User: The target is a carrier domain-containing protein from Actinomadura, possibly just one domain of it.

Target sequence: MVTRAEFYARTRAYLADARERADVAEIGERDHLLALGIVDSLRMVELIAFAEDCLGVEIRAEEHDPEVFSRLATIYDVFGAESSGGGAP

The starting design is a 92-residue minibinder: SIITAEEYLKLLEKRIKRTKAKGKDRLGALLRWLQFNKDFAEEDLEEAKKAEEEDPEESERLINIYKEIIEKLDEIIEELKEEIEEEEEEEQ

Here is the predicted structure of the unmutated complex.
């Protein structure tokens, strides 16, 4: 179970380490990762795999508009509720 | 650090295998997703070529990575198209 804030923090850290760019750690949740050059074609596939591992869900990338993966907020909006929404005792 | 072509293809093939295991009705969406990834890689290849004068060693390295990925995506896409056609012929 991963909260939105925790997902953002982990993903920002992942992107900062992968790009060796500390300034990536300050990206906004609605910043367009592809347009800003933070994620390129090589990193897109790895980012999806990272999100699956972080959220503990299977992401069927082919069933979604690629724009879903362009922002931290949309990734969590679509996939994050599945990891946390069923956790009520 | 820059992901290698090998690392990229491992992740891609794992995802392809999972989608195929879920059934035939997902292959069309998979094909479109692969074509998107190939188009994206082709755009990045062109950007890498434009950087040749500023950093020719890095430009050459990126060009080689993208060319390998695009070549493999082409092979995967053509194989998937054949699989889709075969599956459609077997359906009644």
């Amino acid at each position: 179970m991963v909260t939105r804030a925790e997902f953002y923090a982990r993903t920002r850290a992942y992107l900062a380490d992968a790009r060796e760019r500390a300034d990536v750690a300050e990206i906004g949740e609605r910043d367009h990762l592809l347009a800003l050059g933070i994620v390129d074609s090589l990193r897109m596939v790895e980012l999806i795999a990272f999100a699956e591992d972080c959220l503990g869900v299977e992401i069927r990338a082919e069933e979604h508009d690629p724009e879903v993966f362009s922002r931290l907020a949309t990734i969590y909006d679509v996939f994050g509720a599945e990891s946390s929404g069923g956790g009520a005792p | 650090s820059i992901i290698t072509a090998e690392e990229y293809l491992k992740l891609l093939e794992k995802r392809i295998k999972r989608t195929k295991a879920k059934g035939k009705d997902r292959l069309g969406a998979l094909l479109r997703w692969l074509q998107f990834n190939k188009d994206f890689a082709e755009e990045d290849l062109e950007e890498a070529k434009k950087a040749e004068e500023e950093d020719p060693e890095e430009s050459e390295r990126l060009i080689n990575i993208y060319k390998e990925i695009i070549e493999k995506l082409d092979e995967i896409i053509e194989e998937l198209k054949e699989e889709i056609e075969e599956e459609e012929e077997e359906e009644q």

What is the site like?

Model: It spans helices and loops of the target. Hydrophobic L34, L42, M44 and V45 lie near polar D40 and S41, while a mostly acidic stretch includes E52, E58, E62 and E63, along with R60. All structures and outcomes here are computed predictions, not measurements.

User: The first step changes D to H at position 44, in the binder's second helix. What happens?

Model: This is predicted to destabilize the complex severely. Binder D44 hydrogen bonds to both the backbone and side chain of target S41, despite lying near the negative charge of target D40. With histidine, the binder cannot be placed reliably. The small carboxylate probably provides an anchor that a bulkier ring cannot, and D44 stays.

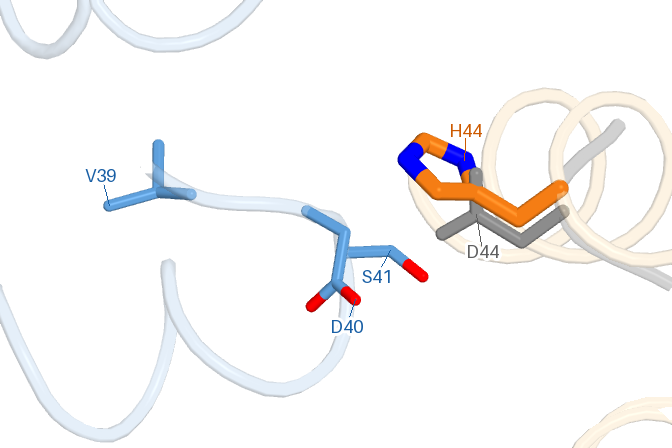
D to H at position 44 near target V39, D40 and S41, with the old side chain gray, the new one orange and target residues blue. Only one of the repeated predictions is pictured each time, with dashes for its possible hydrogen bonds; only those that persist from model to model count as bonds in the text.

User: What about K to R at position 22, in the first helix?

Model: That is expected to help, and R22 enters the working design. The lysine forms a salt bridge with target E58 and rests against the similarly charged target R60. Arginine stays against R60 but lacks the salt bridge in this model, so the contacts don't explain the gain.

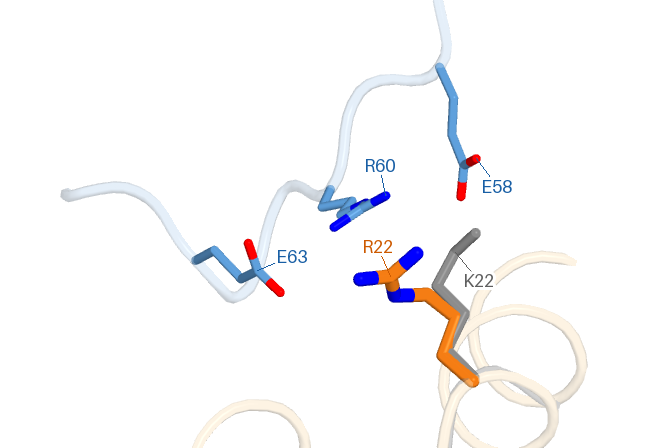
K to R at position 22, with target E58, R60 and E63.

User: And F to M at position 40, in the second helix?

Model: The edit is predicted to be deleterious. Binder F40 nestles among target L34, D40, S41 and M44, whereas methionine reaches only S41. Binder I3 picks up a contact with target R43, but a thin, flexible chain seems a poor substitute for the broad ring. F40 is kept.

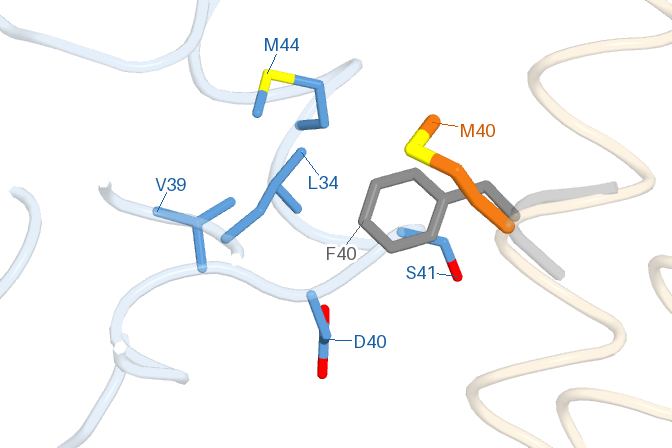
F to M at position 40, with target L34, V39, D40, S41 and M44.

User: How does F to H at position 40 fare?

Model: It is expected to hurt badly and is dropped. Histidine only grazes target S41, giving up the rest of the phenylalanine's contacts, and binder I65 loses its packing against target L42. A ring alone is apparently insufficient: taken with methionine, this suggests that the patch needs both breadth and hydrophobicity.

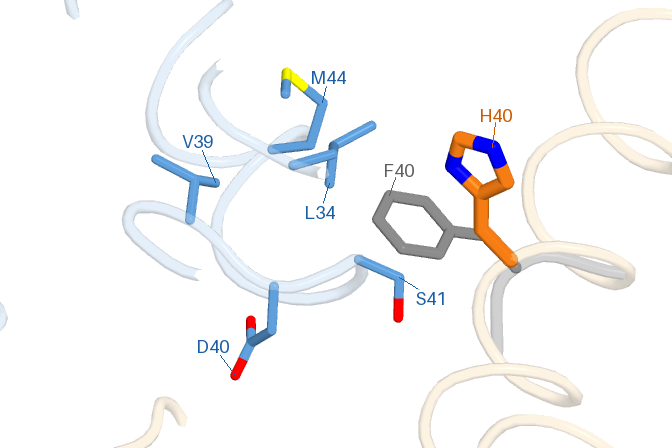
F to H at position 40, with target L34, V39, D40, S41 and M44.

User: Next door in that helix, what does A to S at position 41 do?

Model: It is predicted to be neutral, so alanine stays. Either side chain only brushes the target's S41, and the added hydroxyl finds no steady partner across the interface. Elsewhere, binder R18 loses its hydrogen bond to the backbone of target I59, at no evident net cost.

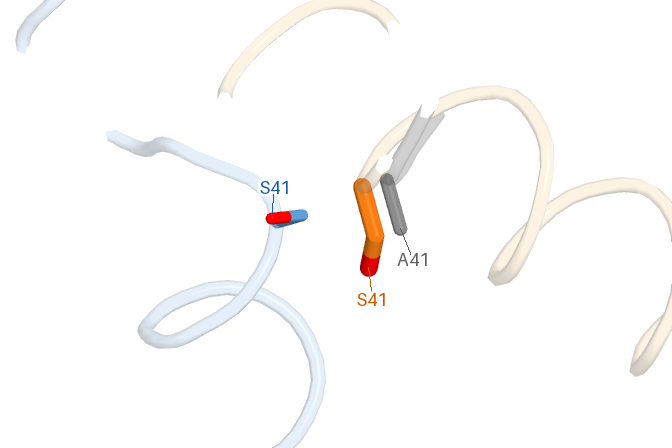
A to S at binder position 41, beside target S41.

User: Back in the first helix, what about R to Y at position 18?

Model: This step is predicted to destabilize the complex. Binder R18 forms salt bridges with target E52 and E58, lies against E58 and hydrogen bonds to the backbone of I59. Tyrosine makes no lasting contact with the target. The acidic stretch likely favors arginine's positive charge and flexible reach, and R18 remains.

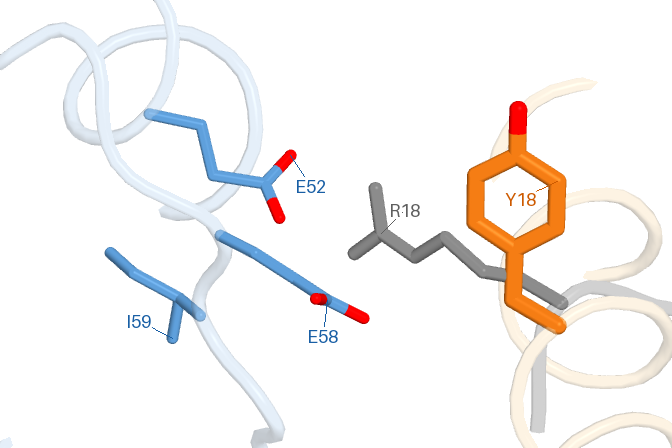
R to Y at position 18, with target E52, E58 and I59.

User: Suppose W to R at position 33 comes with F to K at position 40, both in the second helix.

Model: Together they are predicted to be strongly deleterious, and neither is kept. Binder W33 rests on target A61 and E62, while F40 covers the patch around target L34 and M44. After the edits the binder sits differently, with R33 forming a salt bridge to target E52 and K40 lying against target V45. Trading aromatic surfaces for charges probably undermines the original fit, though the effect of R33 alone is unknown.

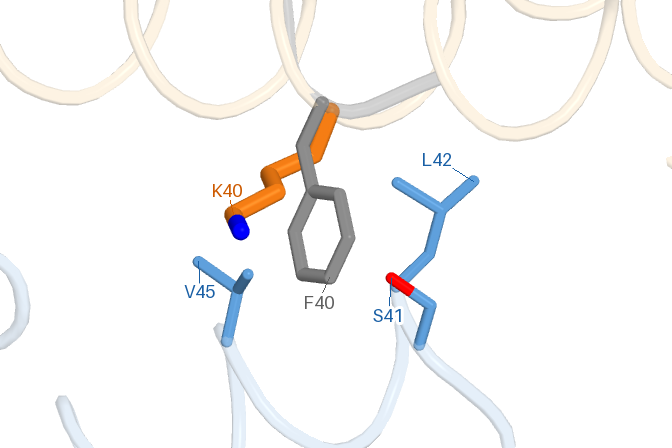
F to K at position 40, with the old binder laid onto the new pose and target S41, L42 and V45 shown.

User: What of R to F at position 18, plus A to L at position 29 in the second helix?

Model: The pair is expected to hurt, leaving the working design unchanged. Like tyrosine, phenylalanine gives up arginine's links to target E52, E58 and I59 and finds no steady replacement. Leucine touches target E62, as alanine does. Losing the arginine is the likelier cause, but leucine's contribution isn't isolated.

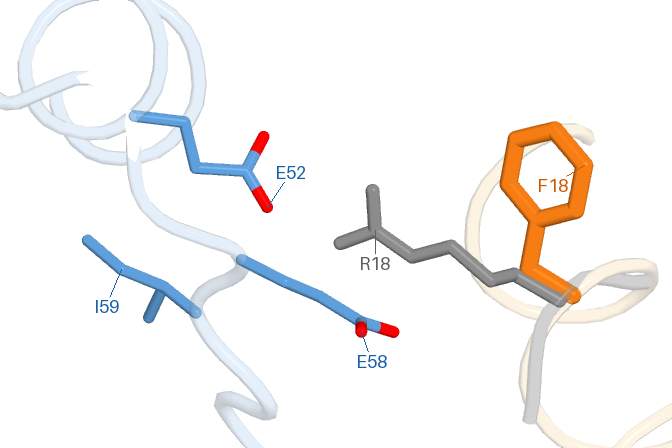
R to F at position 18, with target E52, E58 and I59.

User: And R to H at position 26 with A to T at position 41, both in the second helix?

Model: These are predicted to stabilize the complex, and both join R22 in the working design. Binder R26 forms a salt bridge with target E63 but also sits near positive target R60. Histidine only skims E63 and drops that like-charge pairing. Threonine, like alanine, hardly meets target S41. Relief of repulsion is plausible, but neither edit can be credited separately.

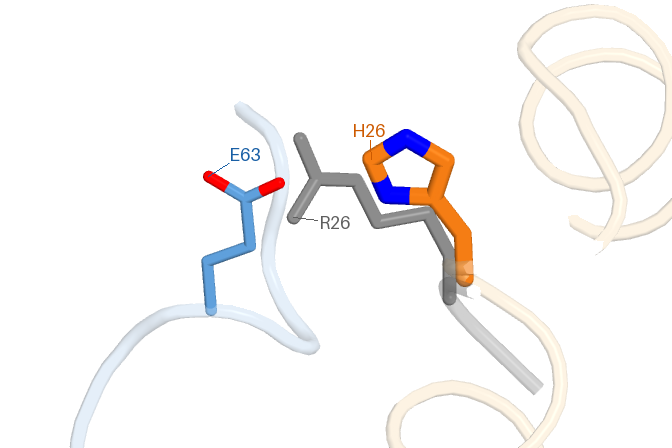
R to H at position 26, with target E63.

User: Returning to the second helix, how about D to Q at position 44?

Model: Glutamine is predicted to be deleterious. It leans on target D40 without aspartate's charge conflict, but the hydrogen bonds from this position to target S41 disappear, and binder F40 loses touch with target M44. Binder T41 gains a hydrogen bond to S41, and binder I3 and I69 gain contacts with target E46 and L42, respectively, apparently without making up the loss. As with histidine, aspartate's grip on S41 seems hard to replace, so D44 stays.

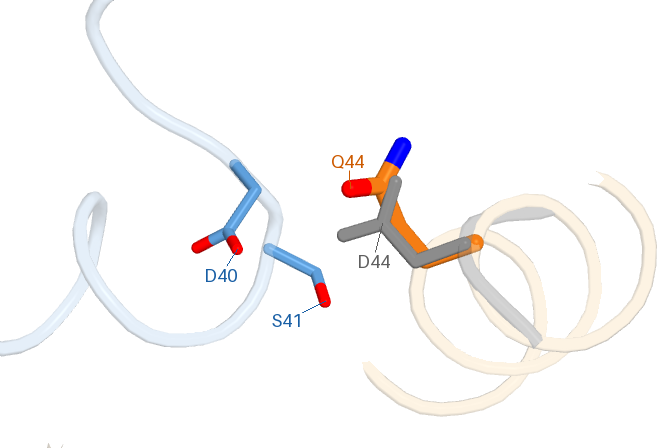
D to Q at position 44, with target D40 and S41.

User: In the third helix, what does Y to R at position 66 do?

Model: It is expected to make little difference, and Y66 is retained. Both residues lie against target L42. Arginine adds a salt bridge to target D40, while binder I3 gains contact with target E46 and binder I69 with L42. The shared packing may be what matters, since a salt bridge often barely repays the cost of shedding water.

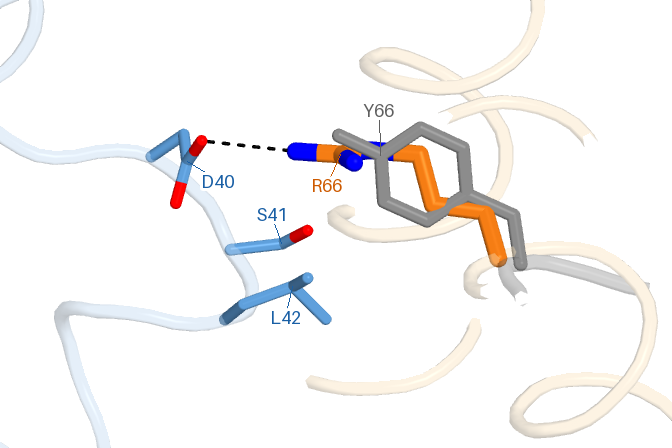
Y to R at position 66, with target D40, S41 and L42.

User: What about T to Y at position 19, in the first helix, together with A to Y at position 29?

Model: That combination is predicted to destabilize the complex greatly and is discarded. Binder T19 and A29 both sit against target E62, and T19 also hydrogen bonds to it. The variant has no dependable bound arrangement from which to read contacts. Two large rings may overcrowd a close approach, though either could be responsible.

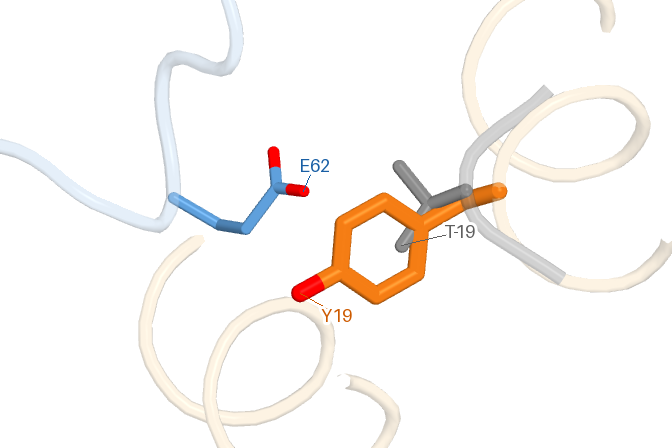
T to Y at position 19 beside target E62, with the variant laid onto the earlier design's pose.

User: And S to D at position 1, in the binder's N-terminal loop?

Model: This edit is expected to hurt, so serine remains. Binder S1 touches target A18, whereas aspartate uses its backbone to hydrogen bond with target R43. Binder F36 loses contact with target M44. Meanwhile, binder I3 and I69 gain packing with target E46 and L42, and binder Y66 gains a hydrogen bond to target D40. These mixed changes offer no clear explanation.

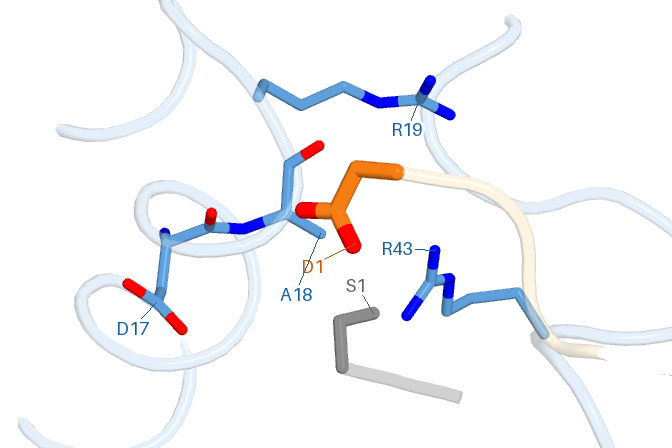
S to D at position 1, with the old binder laid onto the new pose and target D17, A18, R19 and R43 shown.

User: In the same loop, how does I to V at position 3 fare?

Model: It is predicted to be beneficial, and the working design takes V3. Isoleucine only grazes target L42 and R43 at this stage, and valine, one carbon smaller, has no persistent target contact. The loop might settle more easily, but the contacts don't establish why.

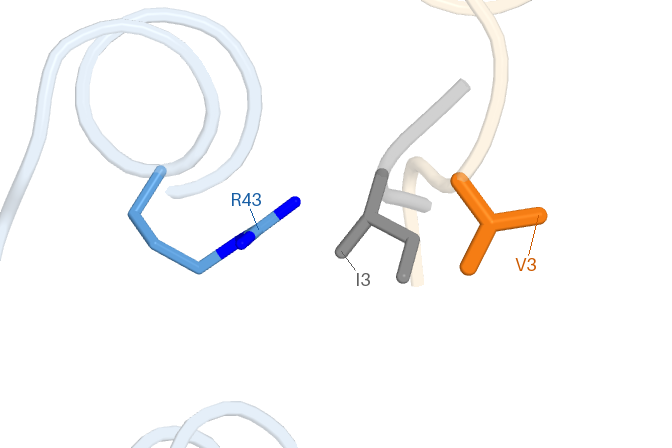
I to V at position 3, with target R43.

User: What happens with T to V at position 19?

Model: The swap is predicted to be neutral, and T19 stays. Valine has a similar shape and still rests on target E62, but cannot make threonine's hydrogen bond. Binder R15 also gains contact with target A61. A compact shape may matter more here than the hydroxyl.

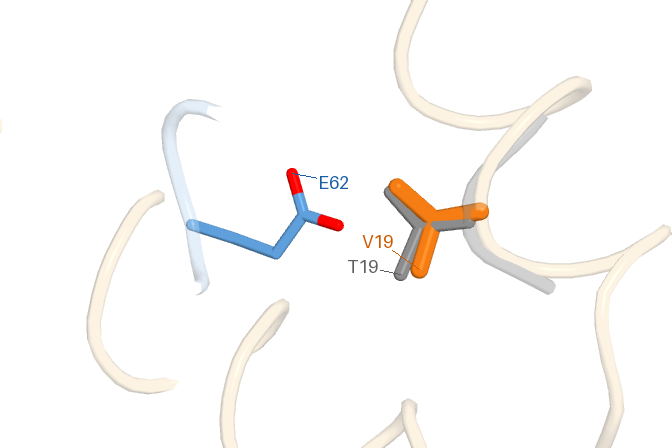
T to V at position 19, with target E62.

User: And L to I at position 12, in the first helix, with E to N at position 47, in the second?

Model: Together they are expected neither to help nor to hurt, so neither is adopted. Isoleucine settles against target V45, which leucine only brushes. Binder position 47 has no steady target contact as either residue. The extra packing brings no evident benefit in this pairing.

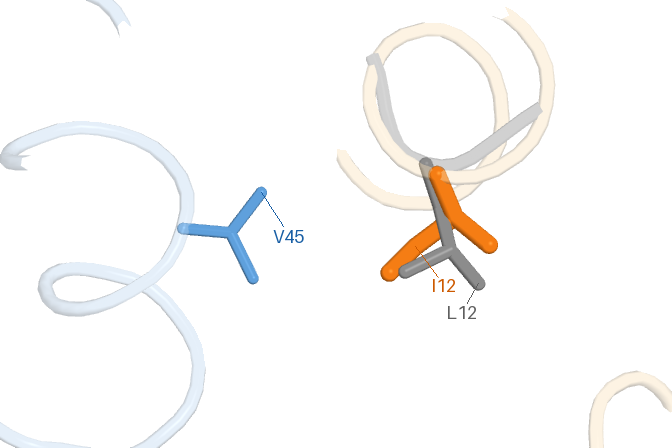
L to I at position 12, with target V45.

User: Which design comes out best overall?

Model: It carries K to R at position 22, R to H at position 26, A to T at position 41 and I to V at position 3. Together these are predicted to stabilize the complex greatly relative to the start, and the interface is modelled with confidence.

Final sequence: SIVTAEEYLKLLEKRIKRTKARGKDHLGALLRWLQFNKDFTEEDLEEAKKAEEEDPEESERLINIYKEIIEKLDEIIEELKEEIEEEEEEEQ

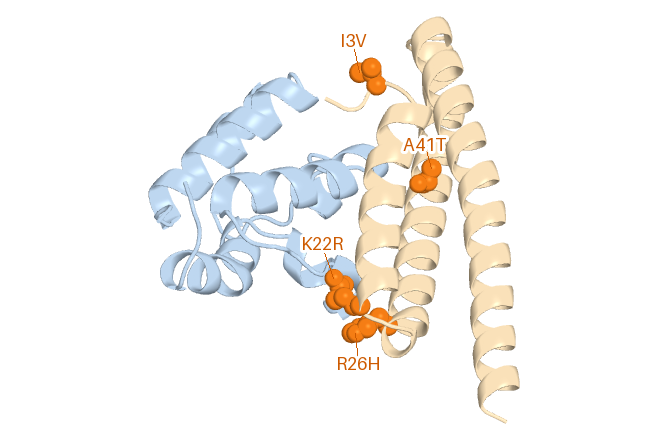
The whole final complex, with the target pale blue, the binder pale orange and side chains that differ from the start as orange spheres.

User: So what does this target want from a binder?

Model: The predictions favor broad hydrophobic side chains along the binder's second helix: F40 against target L34, D40, S41 and M44, F36 against M44 and P66, and W33 against A61 and E62. They also favor aspartate at binder position 44, hydrogen bonding to target S41. In the final model, binder I2, Y8, L11 and Y66 cover target L42 and V45 between them, and the backbone of I2 hydrogen bonds to target R43 and E46.

Facing the acidic stretch, the models favor arginines. Binder R15 and R18 engage target E52 and the I59 backbone, R18 also pairs with E58, and binder R22 bridges to target E58 and E62 in the final complex. Compact residues appear to suit binder positions 19 and 29, beside E62. Binder H26 and T41, as a pair, and V3 are favored despite little direct contact.

The predictions argue against methionine or histidine at binder position 40, histidine or glutamine at 44, aromatic rings at 18 and aspartate at 1. They also disfavor positive charges at 33 and 40 together, and tyrosines at 19 and 29 together.